Designing a helical minibinder against a phosphohistidine phosphatase

A methionine lay at the centre of this site, on a short target helix that also carried a phenylalanine, a cysteine and alanines, with aspartates on either side. The target was a phosphohistidine phosphatase from Hyphomicrobiales, possibly one domain of the full protein. Every structure and outcome here came from prediction, and nothing was measured.

Target: MRRLYLIRHAKAEPGVGQDDYERALTSRGRADACRIVSALVASEPAPAVLIHSGALRTKQTAEIFAAHWPRRVELQEEIGLYDATKDMLFARACALSDSVDCVGLVGHNPGIGELAARLAGTGAHPELRRLAYKFPTCAVAVIDFDVAAWDDIDPGRGLLARFLTPAELEAETD

Starting binder: SPKKDMKVARILKDQALENIRELRASKDPGERAMLARQLQYILDFMKREGIGSKATIELIEEVLRAA

Computed backbone of the complex, before any changes:
């Protein structure tokens, strides 16, 4: 089995002055990231690796996530994730090392959300509908493939094991 | 694996061809820059992974030089 976490970075400050790359997470974004990863840690195994784009908001999201799991999570930076389309992200996922069976990508819309919707073929209908509708900041799609190699993942062949959003978690705790 | 290489190469070639078409049609500097960065990523990925045909690599290189 191969497990893929598809993560959109948490809410970031608007750009001030100049560099989109340097937009940091808001206080709300950090709180959302903490809440989301706490829910994941309660029931889901740590990914061996989280790969982020190097944009500060993806790096900070990945750092918060990695800090919450009790097992070591390696952080990797790949600038190519910054502008990646769903097909570029899919190709990257197919090229993941088969030495690890659980990996996360921390990326940007529209690519990350479109990839999640493209891969998820089965799962709970309300979650599939929510995934198809919107992939908000700090959303996490947990997608399982019954395959022995990352190269064998295909569109529509993933089981959506969970779909977490900050809004959904707030509704559940209220 | 050769099967993995073929699948990934085909996906990236199709994306690159789409980017090339869009780049040639676009007059928006921001859109053109994004499309070129995506093409550069595809080129670097193909070279790093040792995938993609010589013809595809040369086409991407030619388009990037002209962009």
């Amino acid at each position: 089995m191969r497990r893929l976490y598809l993560i959109r970075h948490a809410k970031a400050e608007p750009g001030v002055g100049q560099d989109d790359y340097e937009r940091a997470l808001t206080s709300r974004g950090r709180a959302d990231a903490c809440r989301i990863v706490s829910a994941l840690v309660a029931s889901e195994p740590a990914p061996a690796v989280l790969i982020h784009s190097g944009a500060l908001r993806t790096k900070q999201t990945a750092e918060i996530f990695a800090a919450h799991w009790p097992r070591r999570v390696e952080l990797q930076e790949e600038i190519g994730l910054y502008d990646a389309t769903k097909d570029m992200l899919f190709a990257r996922a197919c090229a993941l090392s088969d030495s690890v069976d659980c990996v996360g990508l921390v990326g940007h819309n529209p690519g990350i959300g479109e990839l999640a919707a493209r891969l998820a073929g089965t799962g709970a209908h309300p979650e599939l509908r929510r995934l198809a509708y919107k992939f908000p900041t700090c959303a996490v799609a947990v997608i399982d493939f019954d395959v022995a190699a990352w190269d064998d993942i295909d569109p529509g062949r993933g089981l959506l094991a969970r779909f977490l959003t900050p809004a959904e978690l707030e509704a559940e705790t209220d | 694996s050769p099967k993995k290489d073929m699948k990934v190469a085909r996906i990236l070639k199709d994306q690159a061809l789409e980017n090339i078409r869009e780049l040639r049609a676009s007059k928006d500097p921001g859109e053109r820059a994004m499309l070129a960065r995506q093409l550069q990523y595809i080129l670097d990925f193909m070279k790093r992974e040792g995938i993609g045909s010589k013809a595809t690599i040369e086409l991407i290189e030619e388009v990037l030089r002209a962009a």

The 67-residue binder met the site with its first and second helices, both reaching the target's Met88. Each mutant was compared with the parent, the best design at that point. Below, residues numbered up to 67 are the binder's and higher numbers are the target's.

The first mutant combined K3I and Q15K in the first helix. Lys3 had grazed the target's Asp151, while Gln15 had hydrogen-bonded to Thr85 and rested against Met88. Predicted affinity was essentially unchanged, and the parent stayed. Ile3 found no lasting partner and Lys15 only leaned on Thr85, suggesting that the glutamine's hydrogen bond was dispensable.

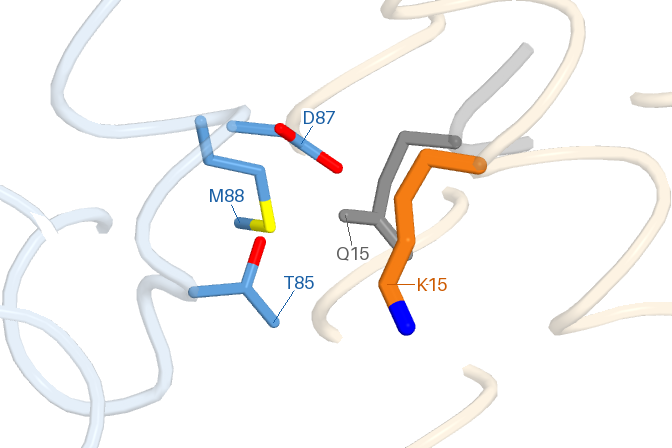
Q15K beside the target's Thr85, Asp87 and Met88, with the old side chain gray, the new one orange and target residues blue. These views use one predicted model apiece and draw its polar contacts as dashes; the discussion ignores those that don't recur across predictions.

L12W and F45I changed a hydrophobic residue on each helix. Leu12 had sat against Met88 and Ala91, and Phe45 against Arg92 and Ala95. The mutant came out behind in the prediction. Trp12 kept the leucine's partners, but Ile45 lost steady contact, perhaps because it lacked the ring's reach.

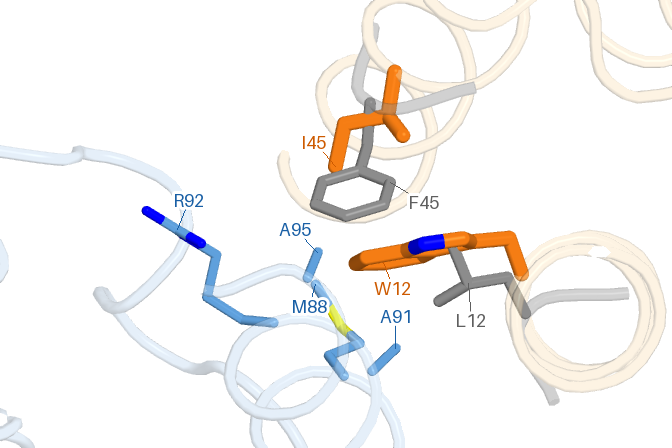
L12W and F45I with the target's Met88, Ala91, Arg92 and Ala95.

L12V shortened the same leucine, while R37Y replaced the second helix's salt bridge to Asp83. Predicted affinity decreased. Val12 touched Met88 but no longer Ala91, Tyr37 settled against Ile79, and the binder's Lys7 lost its salt bridge to Asp154. Thinner packing or lost charge pairing could each have been responsible.

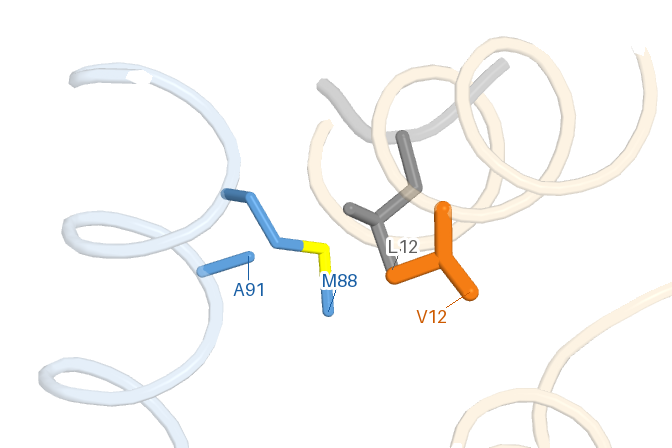
L12V near the target's Met88 and Ala91.

Y41D, I42E and F45L remade a stretch of the second helix. Tyr41 had covered Gly80 and Met88, Ile42 had also met Met88, and Phe45 had lain over Arg92 and Ala95. The swaps were expected to reduce affinity sharply, and no reliable bound arrangement emerged. Carboxylates are costly to bury and probably suited the methionine poorly.

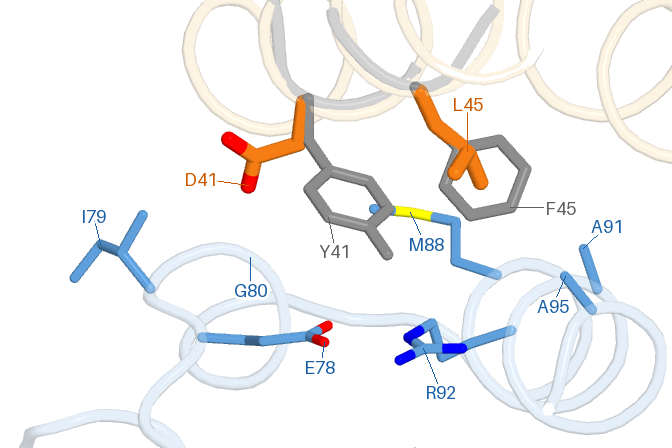
Y41D and F45L laid onto the parent's pose, near the target's Gly80, Met88, Arg92 and Ala95.

Next came S1H, at a terminus that brushed Asp151, and I11W, where isoleucine had nestled against Asp87 and Phe90. This mutant was far inferior by the score. His1 still only brushed Asp151, whereas Trp11 kept the old partners and added Arg118 and Pro155. The indole may have been too bulky, though the contacts did not explain so large a drop.

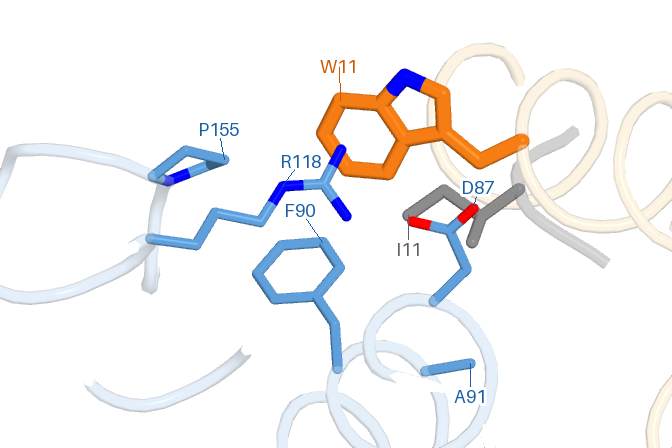
I11W among the target's Asp87, Phe90, Arg118 and Pro155.

K4F, Y41R and I42W altered both helices. Lys4 had lain against Ala95 and Asp151 and hydrogen-bonded to the Leu96 backbone, while Tyr41 and Ile42 had shared Met88. Predicted affinity fell steeply, with no dependable pose. Phenylalanine cannot donate a side-chain hydrogen bond, and the other swaps may have disturbed the fit around Met88.

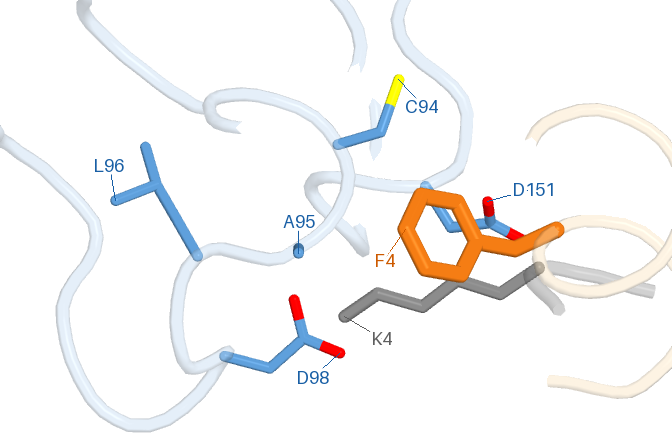
K4F laid onto the parent's pose, beside the target's Ala95, Leu96 and Asp151.

M6E changed a first-helix residue with no lasting target contact, and L12M changed the leucine on Met88 and Ala91. Predicted affinity increased, and this mutant became the parent. Met12 kept the same partners and Glu6 stayed clear of the target, but the target's Glu78 gained a hydrogen bond with Tyr41 and a salt bridge with Arg48. The benefit may have been indirect, and neither swap could be credited alone.

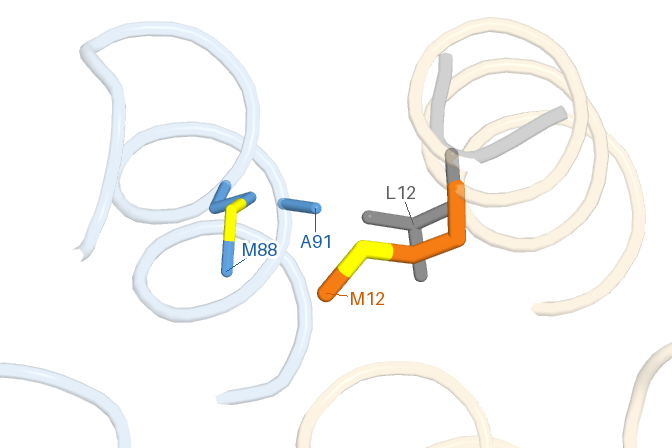
L12M against the target's Met88 and Ala91.

R37I, F45K and R48K followed in the second helix. Arg37 had paired with Asp83, Phe45 had rested on Arg92 and Ala95, and Arg48 had paired with Glu78 while lying near Arg92. The set was predicted to be very harmful, and the binder could not be placed with confidence. Removing the Asp83 bridge while putting more positive charge near Arg92 was a plausible cause.

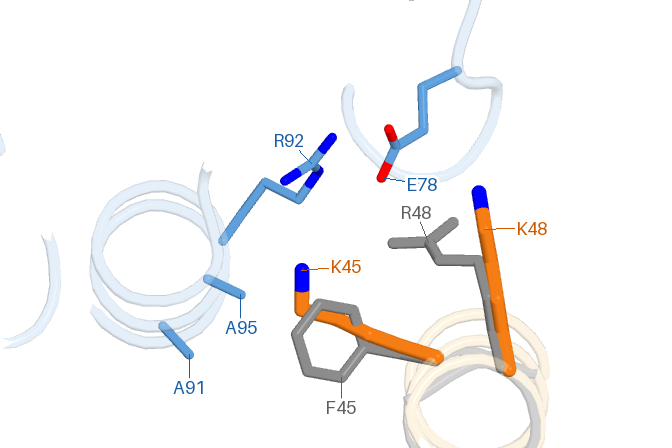
F45K and R48K laid onto the parent's pose, near the target's Glu78, Arg92 and Ala95.

Another mutant carried K4Y, Y41R and F45Q. Lys4 had bonded to the Leu96 backbone, Tyr41 had contacted Glu78, Gly80 and Met88, and Phe45 had covered Arg92 and Ala95. It finished far behind in the prediction, without a trustworthy pose. Losing both rings from the second helix along with the lysine's charge probably removed too much support.

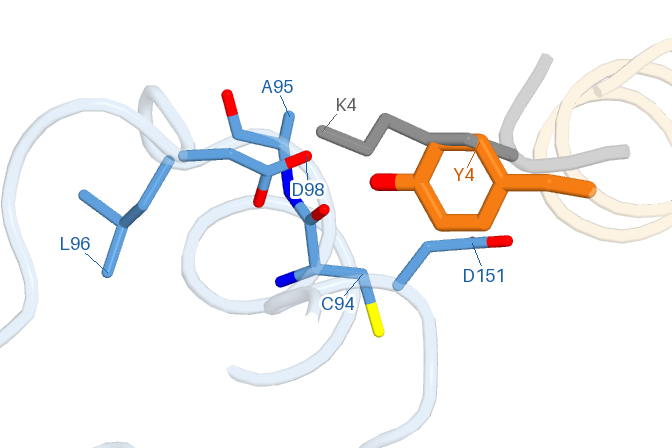
K4Y laid onto the parent's pose, by the target's Leu96, Asp98 and Asp151.

R10K exchanged a first-helix residue that had no steady partner, and F45Y added a hydroxyl to the ring over Arg92 and Ala95. The pair was expected to enhance affinity and was carried forward. Lys10 stayed off the target and Tyr45 only skimmed Ala95, while Tyr41 left Glu78 and Met12 left Met88. However, Lys3 and Lys4 formed salt bridges to Asp151, and Lys4 added a bond to the Cys94 backbone, so better seating of the first helix may have explained the gain.

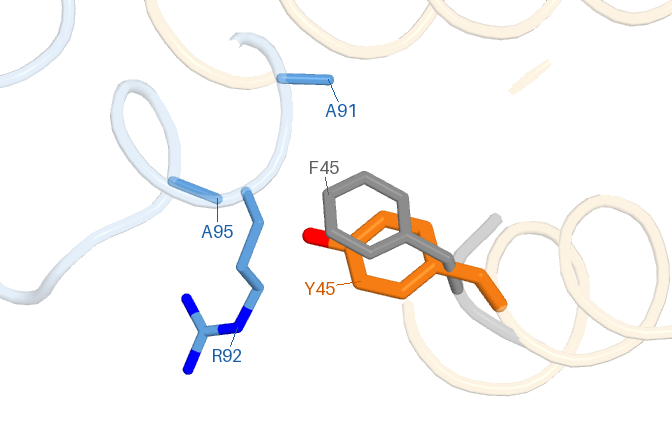
F45Y near the target's Ala91, Arg92 and Ala95.

M12L restored leucine where methionine now touched Ala91, and Q15E put an acid where glutamine had met Thr85 and Met88. These swaps were predicted to be harmless but no help, leaving the parent in place. Leu12 kept Ala91, and Glu15 kept the glutamine's contacts while sitting near the like-charged Asp87. Any repulsion was apparently small or offset.

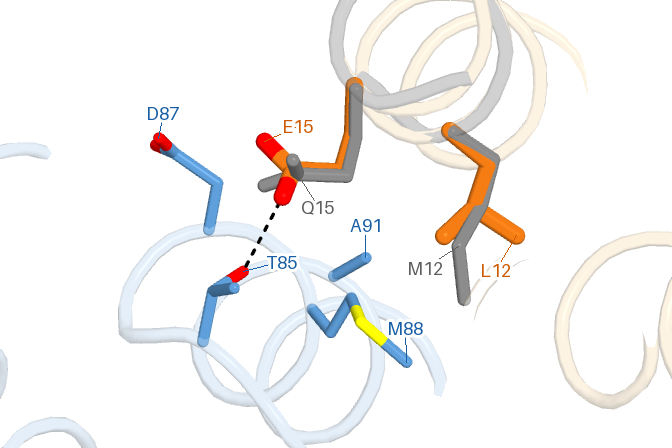
Q15E and M12L with the target's Thr85, Asp87, Met88 and Ala91.

M12L and Q15E were then joined by N19L, further along the first helix, where asparagine had made no steady contact. This mutant was superior by the score and became the parent with all three swaps. Glu15 still bonded to Thr85 and now lay against Asp87, while Leu19 lightly touched Thr85 and Met88. Comparison with the previous mutant pointed to N19L, perhaps because leucine favors a helix more than asparagine does and offered a nonpolar edge to Met88.

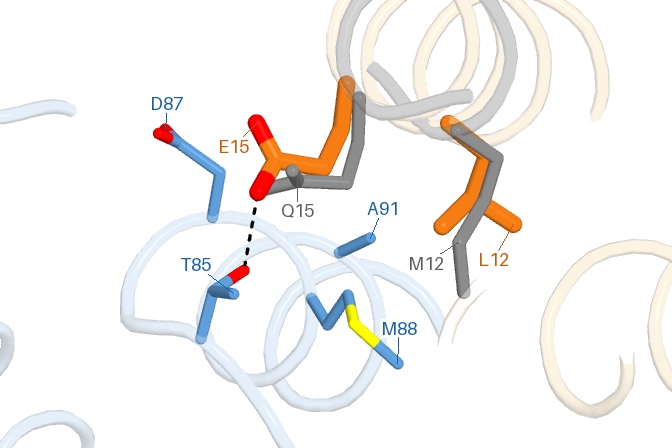
Q15E and M12L beside the target's Thr85, Asp87, Met88 and Ala91.

K3P replaced a lysine now bridging Asp151 and Asp152, and V8L enlarged a valine resting on Cys94 and Ala95. Predicted affinity decreased greatly. Pro3 hardly reached Asp151, Leu8 lay on Ala91 and Ala95, and Lys4 lost its backbone bonds to Cys94 and Leu96 and its bridge to Asp151. Either proline's rigidity or leucine's bulk could have unseated this end of the helix.

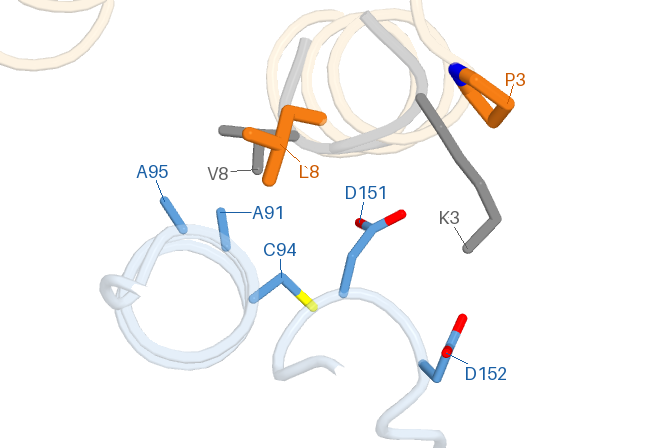
V8L and K3P near the target's Cys94, Ala95, Asp151 and Asp152.

K7Q, E15K and Y41F came together. Lys7 had bonded to the backbones of Asp151 and Ile153 and paired with Asp154, Glu15 had bonded to Thr85, and Tyr41 had covered Gly80 and Met88. The mutant was markedly inferior by the score, and its pose shifted. Gln7 retained only a hydrogen bond to Asp154, and Lys3 lost its salt bridges. Since Phe41 kept its packing and Lys15 gained a bridge to Asp87, losing Lys7 seemed the likeliest cause.

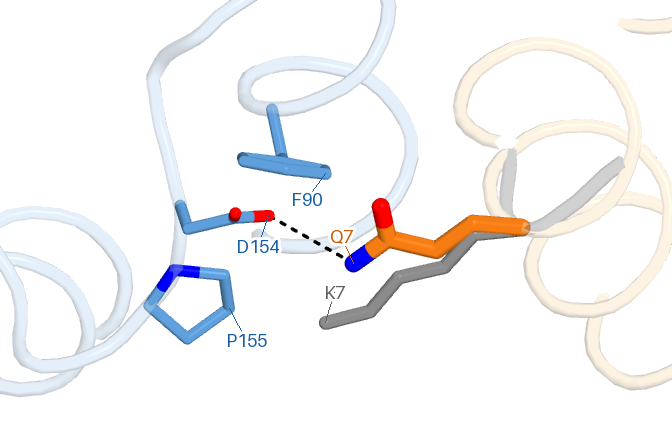
K7Q by the target's Phe90, Asp154 and Pro155, with the parent laid onto the mutant's pose.

K4I and R37H each replaced a basic residue. Lys4 had bonded to the Cys94 and Leu96 backbones and bridged Asp98 and Asp151, and Arg37 had paired with Asp83. A large loss of affinity was predicted. Ile4 merely touched Asp151, His37 turned to Tyr82, and Val8 came away from Cys94 and Ala95. Both helices had probably lost an electrostatic anchor.

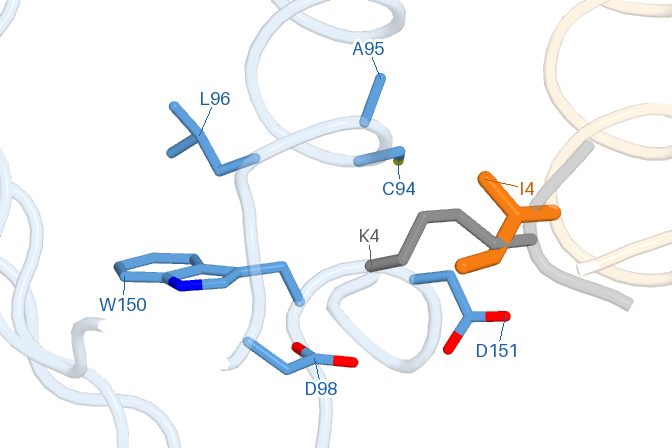
K4I with the target's Cys94, Leu96, Asp98 and Asp151.

K4R put arginine into that lysine's network, alongside M34K at a second-helix residue that had grazed Asp83. The prediction came out about level, so the parent was retained. Arg4 preserved the Leu96 bond and the Asp98 bridge, and Lys34 rested on Asp83. A long, positive hydrogen-bond donor appeared able to stand in for Lys4.

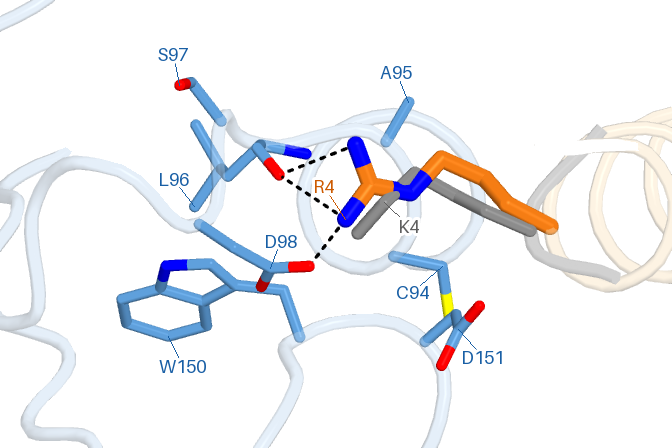
K4R among the target's Ala95, Leu96, Asp98 and Asp151.

K4R was also combined with K7Y and E15Q, replacing the lysines that engaged Asp98, Asp151 and Asp154 and the glutamate on Thr85. Predicted affinity dropped heavily, and no convincing pose was found. Arg4 had just been tolerated and Gln15 had served in earlier parents, so suspicion fell on Tyr7, which could not supply a positive charge to the acidic loop.

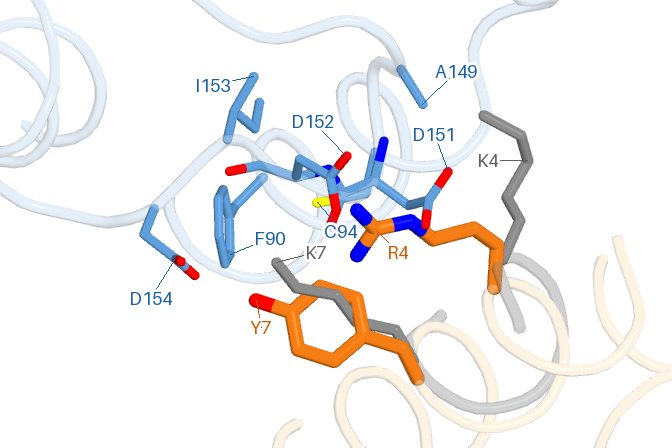
K4R and K7Y laid onto the parent's pose, near the target's Cys94, Asp151, Ile153 and Asp154.

K4H shortened the lysine between Asp98 and Asp151, and Y41G removed the ring over Gly80 and Met88. The pair was predicted to be severely harmful and gave no reliable pose. Histidine is usually uncharged, and glycine both removes packing and weakens helices, so either could have contributed.

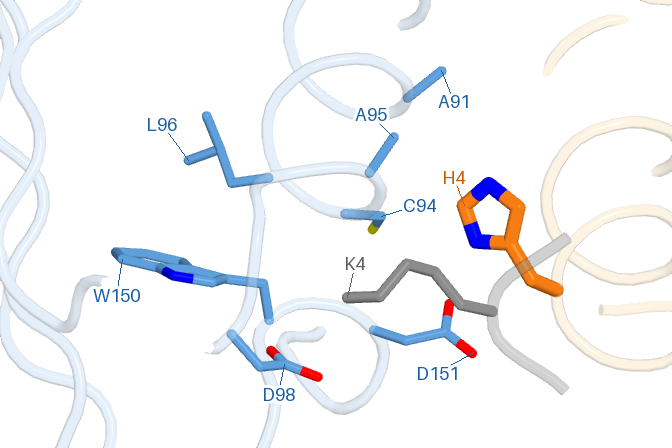
K4H laid onto the parent's pose, beside the target's Cys94, Leu96, Asp98 and Asp151.

The best design overall was the mutant that introduced N19L. It differed from the start by M6E, R10K, Q15E, N19L and F45Y, with Leu12 restored. It came out far ahead of the start in the prediction, with a confidently modelled interface.

Final binder: SPKKDEKVAKILKDEALELIRELRASKDPGERAMLARQLQYILDYMKREGIGSKATIELIEEVLRAA

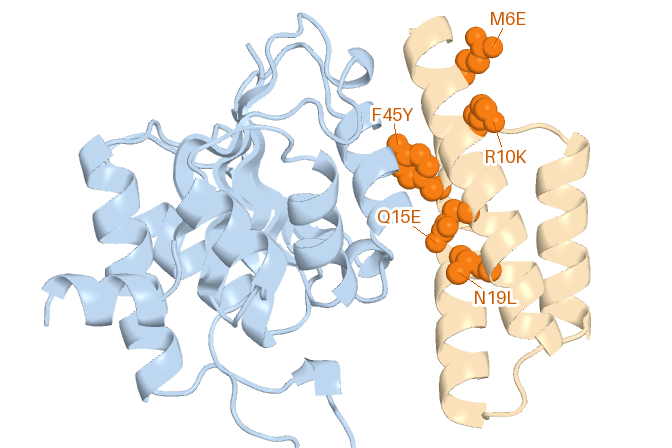
The final complex, with the target pale blue, the binder pale orange and side chains that differ from the start as orange spheres.

The predictions favored a binder with a nonpolar centre and positive charge at its edges. Lysines at binder positions 3, 4 and 7 engaged the target's Asp98, Asp151, Asp152 and Asp154, with the latter two lysines also bonding to nearby backbone. Arginine could serve at position 4, and Arg37 supplied the partner for Asp83. Modest hydrophobic side chains, Val8, Ile11 and Leu12 or Met12, suited the surface of Phe90, Ala91, Cys94 and Ala95. Tyr41 and Ile42 covered Met88, and Gln38 bonded to the Asp83 backbone. Leucine was favored over asparagine at 19 and an aromatic ring at 45, while position 15 accepted varied polar residues.

The predictions disfavored mutants with uncharged residues at 4, 7 or 37, tryptophan at 11 or 12, proline at 3 together with leucine at 8, or charge or glycine in place of the packing residues at 41 and 42. Because the swaps came in groups, those cautions rested on recurring patterns and chemistry rather than on isolated effects.